Designing a minibinder for an anaerobic ribonucleoside-triphosphate reductase activating protein

The chemical problem at this site was a surface made mostly of loops, where aromatic rings lay among charged side chains and exposed backbone. A binder had to cover the greasy parts while still giving the polar groups partners.

The target was the activating protein of anaerobic ribonucleoside-triphosphate reductase from Eubacteriales, or possibly one domain of it: MININYSDLRKYDTSNGSGIGTSLFCSGCKFNCPFCFNKEAQDFNYKEPFTKEVEDRLISYAKDVHVNHVSLLGGEVFQQDLDIILNLVKRIKNEVNKPIYIWTGFLWSELMKDSKKIEILKYVDVVTDGRFEQDKKDLNLKFKGSSNQVTIDVQRSISVGKVVKFNWK

The starting design was a 72-residue minibinder: QSLFEKLMKNPEKRKEVEELLEIMKELKANQKKEEHHHFHHGGPPSYRRKAGEEIFAKLKVRIINILIEVLQ

Here is the predicted structure of the unmutated complex.
């Protein structure tokens, strides 16, 4: 898996989902948002290659008894090599079997039009969709930055055929 | 007998305390990283800092309770 990079892999992270999770911050994003979290993370070549050894470390971290979920974010997860992302979420589900959370600048409606992204979402438990919008900023929102973003129960939403919101505990 | 000596006599509780301290150390390091960043898809730092502070406090309480168990 030599076609994606990552900027950080946190064994114990409380900032990206309820409780303690293992978080992977991928590098690269094409959205060019004016208030982007980290402009360096927009560069797909930023920091370190996501090798097999790093993937193995992520899996090992996520198995830790104190880790309750795996979060994928950083740049834009759905703008990476999607075969690599699909392999990763399958491996997390098969070898770790803990919830998977994704943050994306895509809207749910856009994700549902792309068969490869839908295939990935079949392994994902929660998605927070949408790009940060400064004029809708709300500092009290749980694990999202602006009110246009929706936290989505992925499996229920696919099953019912419409957005079912997820509530953080 | 000192708290240290009593803790050394219980390797499972010592390991649990060490694990909890490692978690707390990493959470503090991650908080410092987030203080230098603007927004990202995952949200502004104010709620995320509060969520982290609540977990950090629970870890402190768990450590204290382990130490009380060791002293009994």
């Amino acid at each position: 898996m030599i076609n994606i990079n990552y900027s950080d892999l946190r064994k114990y992270d409380t900032s990206n989902g309820s409780g303690i999770g293992t978080s992977l911050f991928c590098s690269g994003c094409k959205f060019n948002c004016p208030f982007c979290f980290n402009k360096e993370a927009q560069d797909f070549n930023y920091k370190e290659p996501f090798t097999k050894e790093v993937e193995d470390r992520l899996i090992s971290y996520a198995k830790d008894v104190h880790v309750n979920h795996v979060s994928l974010l950083g740049g834009e997860v759905f703008q990476q090599d999607l075969d690599i992302i699909l392999n990763l979420v399958k491996r997390i589900k098969n070898e770790v079997n803990k919830p998977i959370y994704i943050w994306t600048g895509f809207l749910w409606s856009e994700l549902m039009k792309d068969s490869k992204k839908i295939e990935i979402l079949k392994y994902v438990d929660v998605v927070t969709d949408g790009r940060f919008e400064q004029d809708k900023k709300d500092l009290n929102l749980k694990f999202k930055g602006s009110s246009n973003q929706v936290t989505i129960d992925v499996q229920r939403s696919i099953s019912v055929g419409k957005v079912v919101k997820f509530n953080w505990k | 007998q000192s708290l240290f000596e009593k803790l050394m006599k219980n390797p499972e509780k010592r390991k649990e305390v060490e694990e909890l301290l490692e978690i707390m150390k990493e959470l503090k390091a991650n908080q410092k990283k987030e203080e230098h960043h603007h927004f990202h898809h995952g949200g502004p730092p104010s709620y995320r800092r509060k969520a982290g502070e609540e977990i950090f406090a629970k870890l402190k309480v768990r450590i204290i309770n382990i130490l009380i168990e060791v002293l009994q």

It met the target with its second and third helices and the loop between them. All structures and changes in binding described here were computed, and none was checked by measurement.

The first step, H37V+Y47M, was predicted to weaken binding. Valine gave up the loop histidine's contact with target F37, and methionine in helix 3 kept target L141 and K142 but lost F143. Two contacts with aromatic rings had gone, a plausible cost.

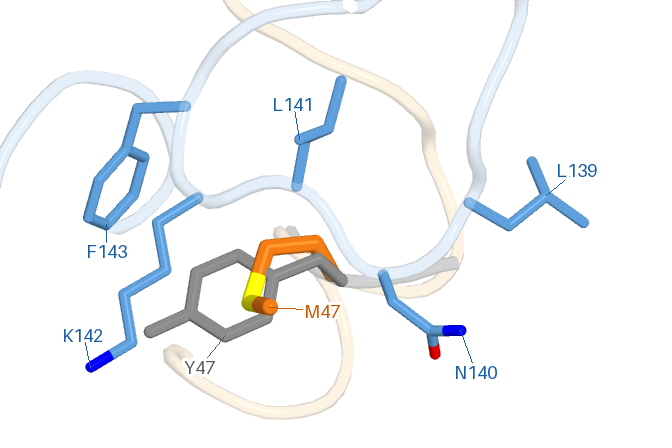
Y47M near target L141, K142 and F143, with the old side chain gray, the new one orange and target residues blue. The close-ups each come from a single predicted structure, whose polar contacts are dashed; only those that persist from model to model count as bonds in the text.

With N30T+G42R+Y47F, predicted binding was reduced. Threonine lost the asparagine's hydrogen bond to the backbone of target Y12, and phenylalanine lost target L141. In the loop, arginine reached target N16, L73 and W103, but brought its positive charge close to target R10, perhaps offsetting those gains.

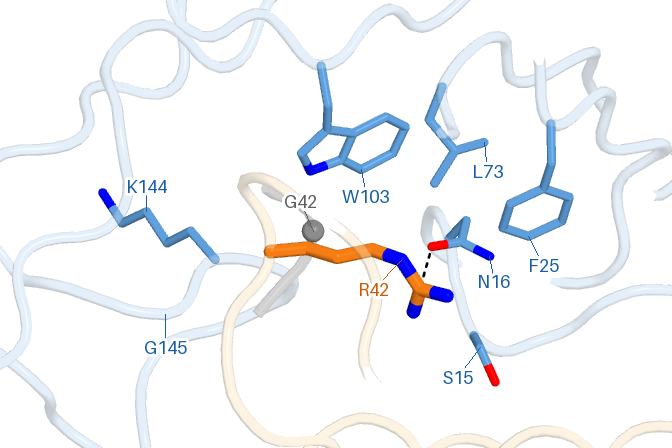
G42R near target N16, L73 and W103.

The modelled interaction got much weaker with L20P+H38Y+P44E. Tyrosine gained contact with target F37, while glutamate kept target L139 but lost G145. Proline landed inside helix 2, where its inability to donate a backbone hydrogen bond may have mattered more than any contact.

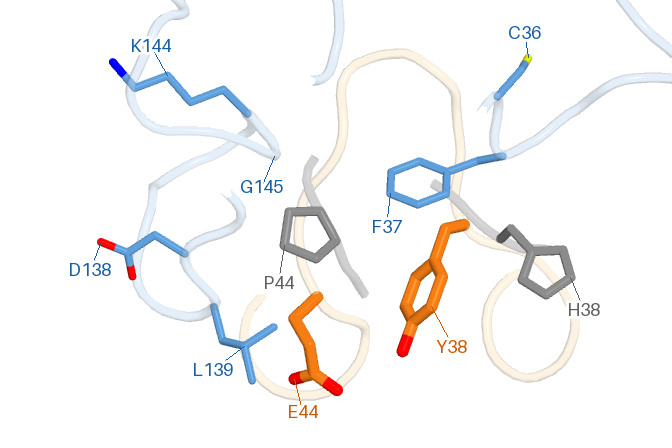
P44E and H38Y near target F37, L139 and G145.

E19Y+F39Y+G52A was predicted to be damaging. Y19 gained a hydrogen bond to target D64, but in the loop Y39 lost the phenylalanine's hold on target F132 and K137. Possibly the added hydroxyl did not suit that patch.

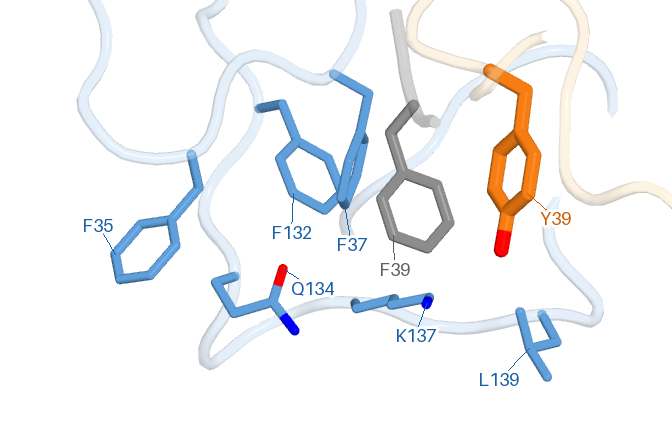
F39Y near target F132, K137 and L139.

K33A+F39H+I55T made the design less likely to bind, by the model. Alanine removed a salt bridge from helix 2 to target D8, histidine left target F132 and K137, and the smaller, polar threonine in helix 3 lost target G19. Any of these could have contributed.

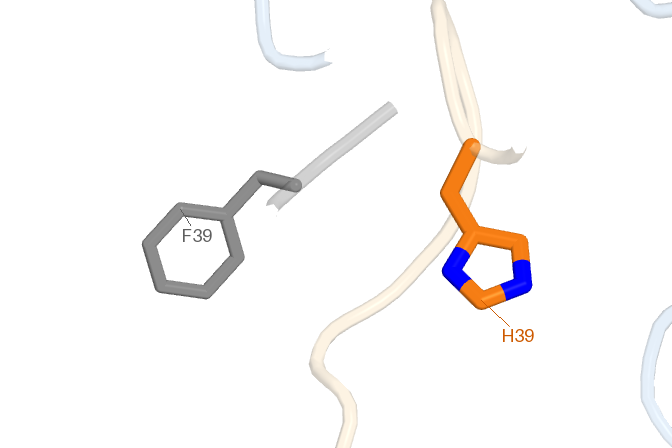
F39H, with the old binder laid onto the new pose and no target residue close enough to draw.

Predicted binding also fell with K33L+R48Y. Leucine could not form the salt bridge to target D8, and tyrosine stayed against target S15 without the arginine's hydrogen bond to N16. New loop contacts elsewhere apparently did not compensate.

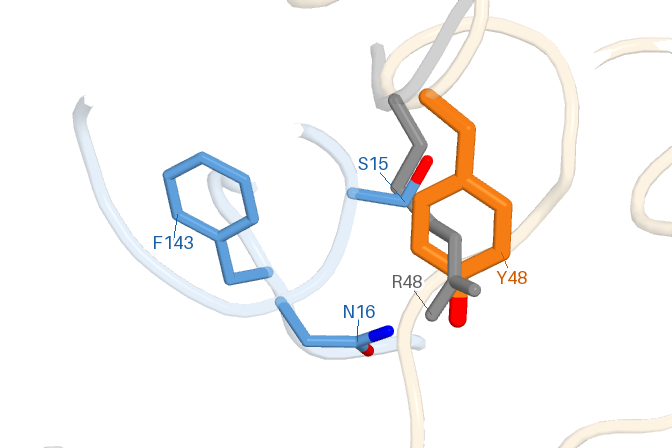
R48Y near target S15 and N16.

H38E+F39P+Y47A was predicted to weaken binding. Glutamate put a negative charge near target D8, proline abandoned target F132 and K137, and alanine traded the stretch from target L141 to F143 for L139 alone. Removing two aromatic side chains probably left less surface buried.

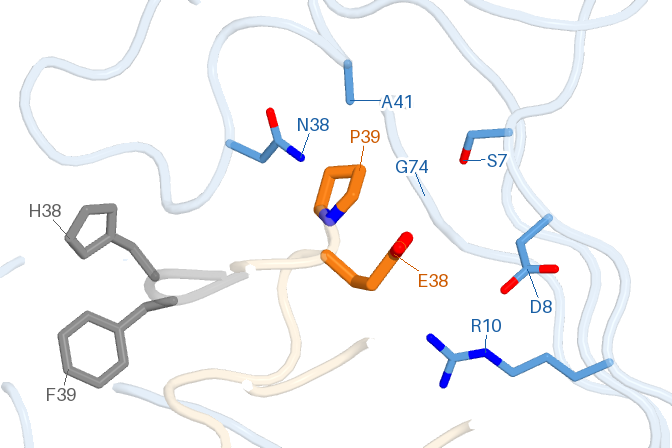
F39P and H38E near target D8, R10 and G74, with the old binder laid onto the new pose.

For I23E+E26A+S46V, predicted binding was sharply reduced. The model could not place this binder reliably, so its contacts were unknown. The edits put a charge where isoleucine had lain against target Y12 and H66, and removed side chains that had hydrogen-bonded to the backbone of target K11 and L139.

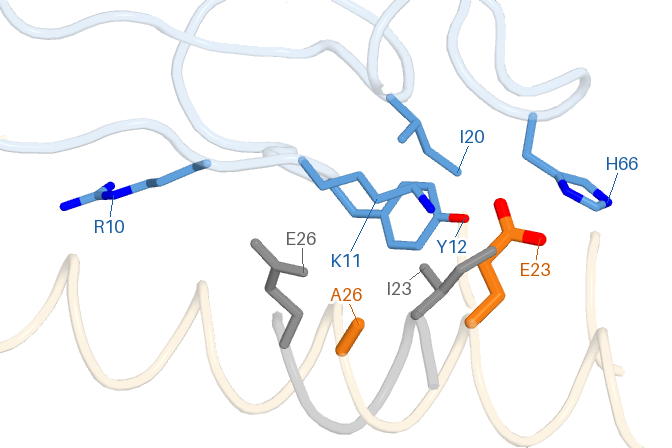
I23E and E26A near target K11, Y12 and H66.

G42T+P44S+G52F was predicted to strengthen binding, and became the working design. Where glycine had only grazed the surface, threonine hydrogen-bonded to target N16 and lay against L73 and W103, as arginine had, but without the charge. Serine added a hydrogen bond to the backbone of target L139. F52 hardly met the target, so the loop edits were the likelier explanation.

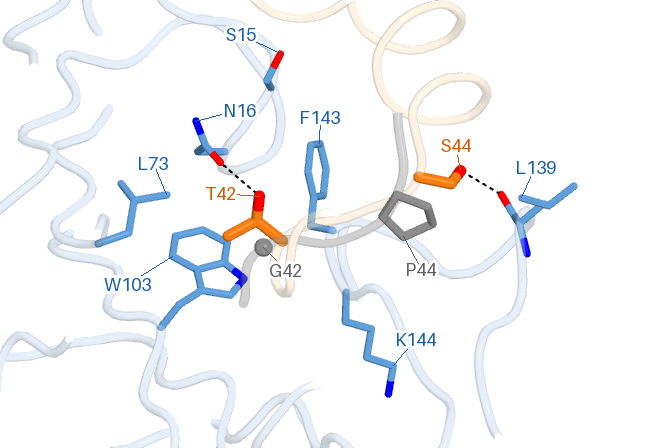
G42T and P44S near target N16, L73, W103 and L139.

On this new background, I23V+F39M+I55L made the modelled interaction much weaker. Valine kept target Y12 and H66, and methionine actually reached more target residues than phenylalanine had. Leucine lost target I20, and binder A51 lost target F143. Helix 3 may have sat less well, but the contacts did not explain so large a drop.

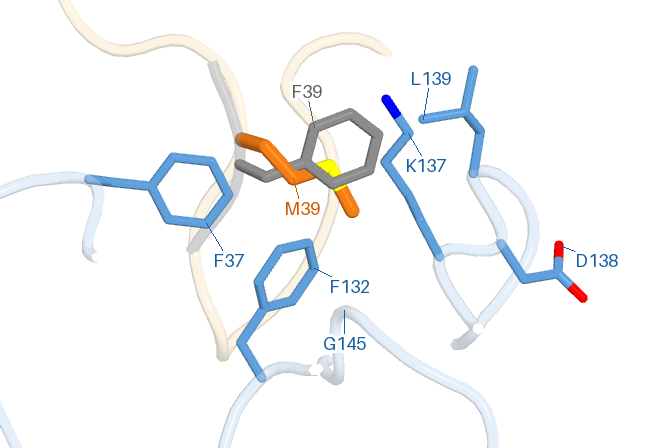
F39M near target F37, F132, K137 and L139.

Predicted binding improved with E34D+H38G, and both edits were carried forward. The shorter aspartate in helix 2 kept the salt bridge to target R10, hydrogen-bonded to S15 and no longer sat close to the like charge of D13. Glycine made no lasting contact, though it may have let the loop settle, since binder F39 now reached target G145.

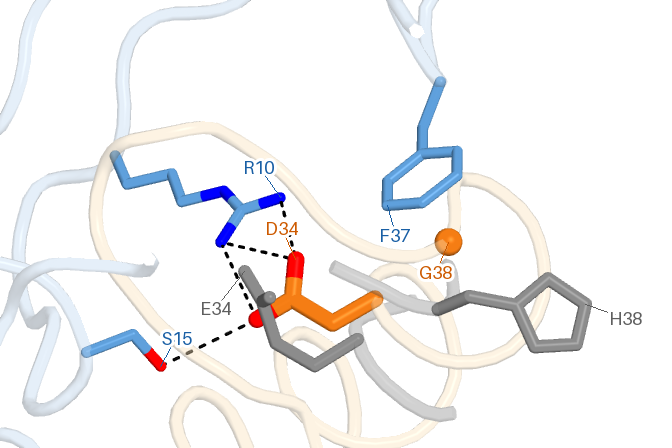
E34D and H38G near target R10, S15 and F37.

I23M+L27F left the design less likely to bind, by the model. In helix 2, methionine kept the isoleucine's partners, while phenylalanine exchanged target D13 for I20. Farther away, binder S46 lost its hydrogen bond to target L139, hinting that the new side chains had shifted the fit.

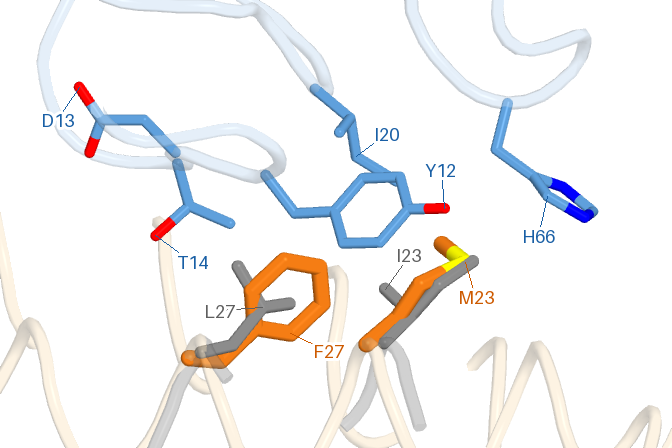
L27F and I23M near target Y12, T14, I20 and H66.

K33W+Y47W+A51E was predicted to be damaging. W47 and E51 gained hydrogen bonds to the backbone of target L141 and G19, respectively. However, W47 lost target F143 and W33 lost the salt bridge to target D8, which may have outweighed the new bonds.

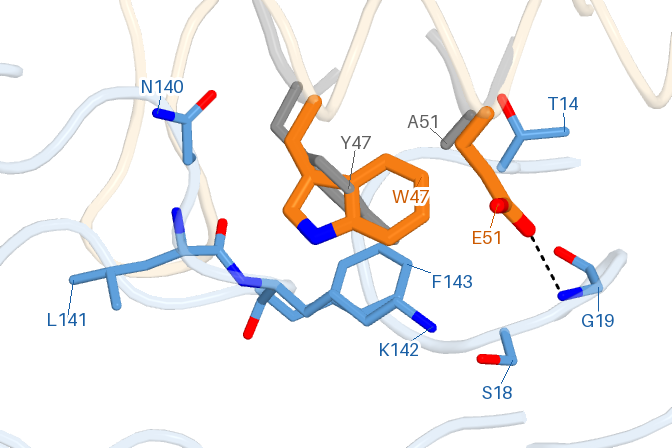
Y47W and A51E near target G19, L141 and F143.

The modelled interaction got stronger with I23V+H40S+H41R, which became the working design. Unlike histidine, the long, positive arginine formed a salt bridge with target E76 and a hydrogen bond to the backbone of G75, though it gave up W103. S40 lay against target F37 and made a backbone-to-backbone hydrogen bond with G145. Valine again kept its partners, suggesting that it had not caused the earlier large drop.

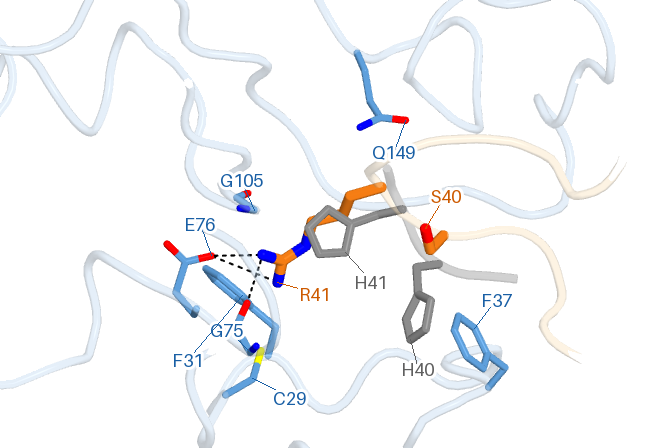
H41R and H40S near target F37, G75 and E76.

With E19P+V23A+L59V, predicted binding was reduced. Alanine kept target Y12 but no longer reached H66, and position 59 remained marginal. Proline still touched target H66, but may have strained helix 2.

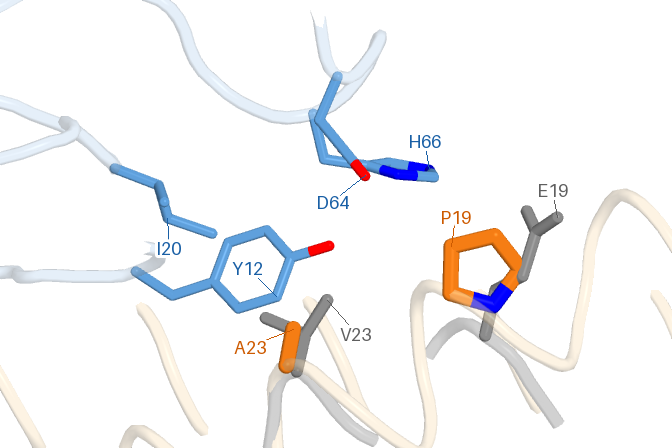
V23A and E19P near target Y12 and H66.

The best design overall carried I23V+E34D+H38G+H40S+H41R+G42T+P44S+G52F. It had a confidently modelled interface and was predicted to bind far better than the start: QSLFEKLMKNPEKRKEVEELLEVMKELKANQKKDEHHGFSRTGSPSYRRKAFEEIFAKLKVRIINILIEVLQ

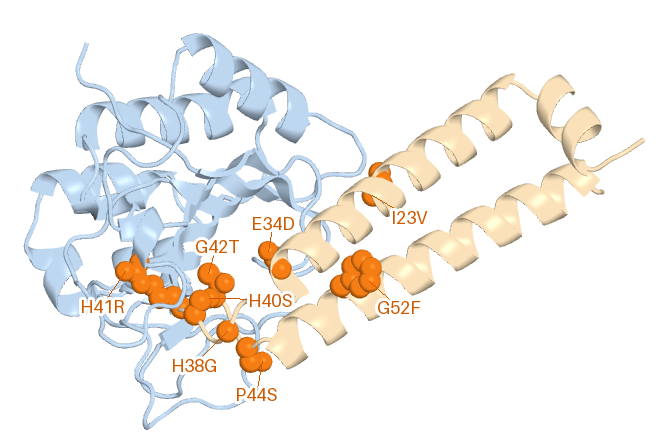
The final complex, with the target pale blue, the binder pale orange and side chains that differ from the start as orange spheres.

Because edits always came in groups, the preferences at single positions remained inferences. In the binder's loop, the predictions favored arginine at 41 for target E76, threonine at 42 for target N16, L73 and W103, and serine at 44 for the backbone of target L139, with small residues at 38 and 40. Along helix 2, they favored a branched hydrophobic residue at 23 against target Y12 and H66, leucine at 27, E26 and N30 for backbone hydrogen bonds, and K33 and D34 opposite target D8 and R10.

They also favored keeping binder F39 against target F132 and K137, Y47 against target K142 and F143, and I55 against target I20, since every design that replaced one of these was predicted to bind less well. The things to avoid were proline within helix 2, new charges beside like charges, and trading an existing salt bridge for hydrophobic bulk.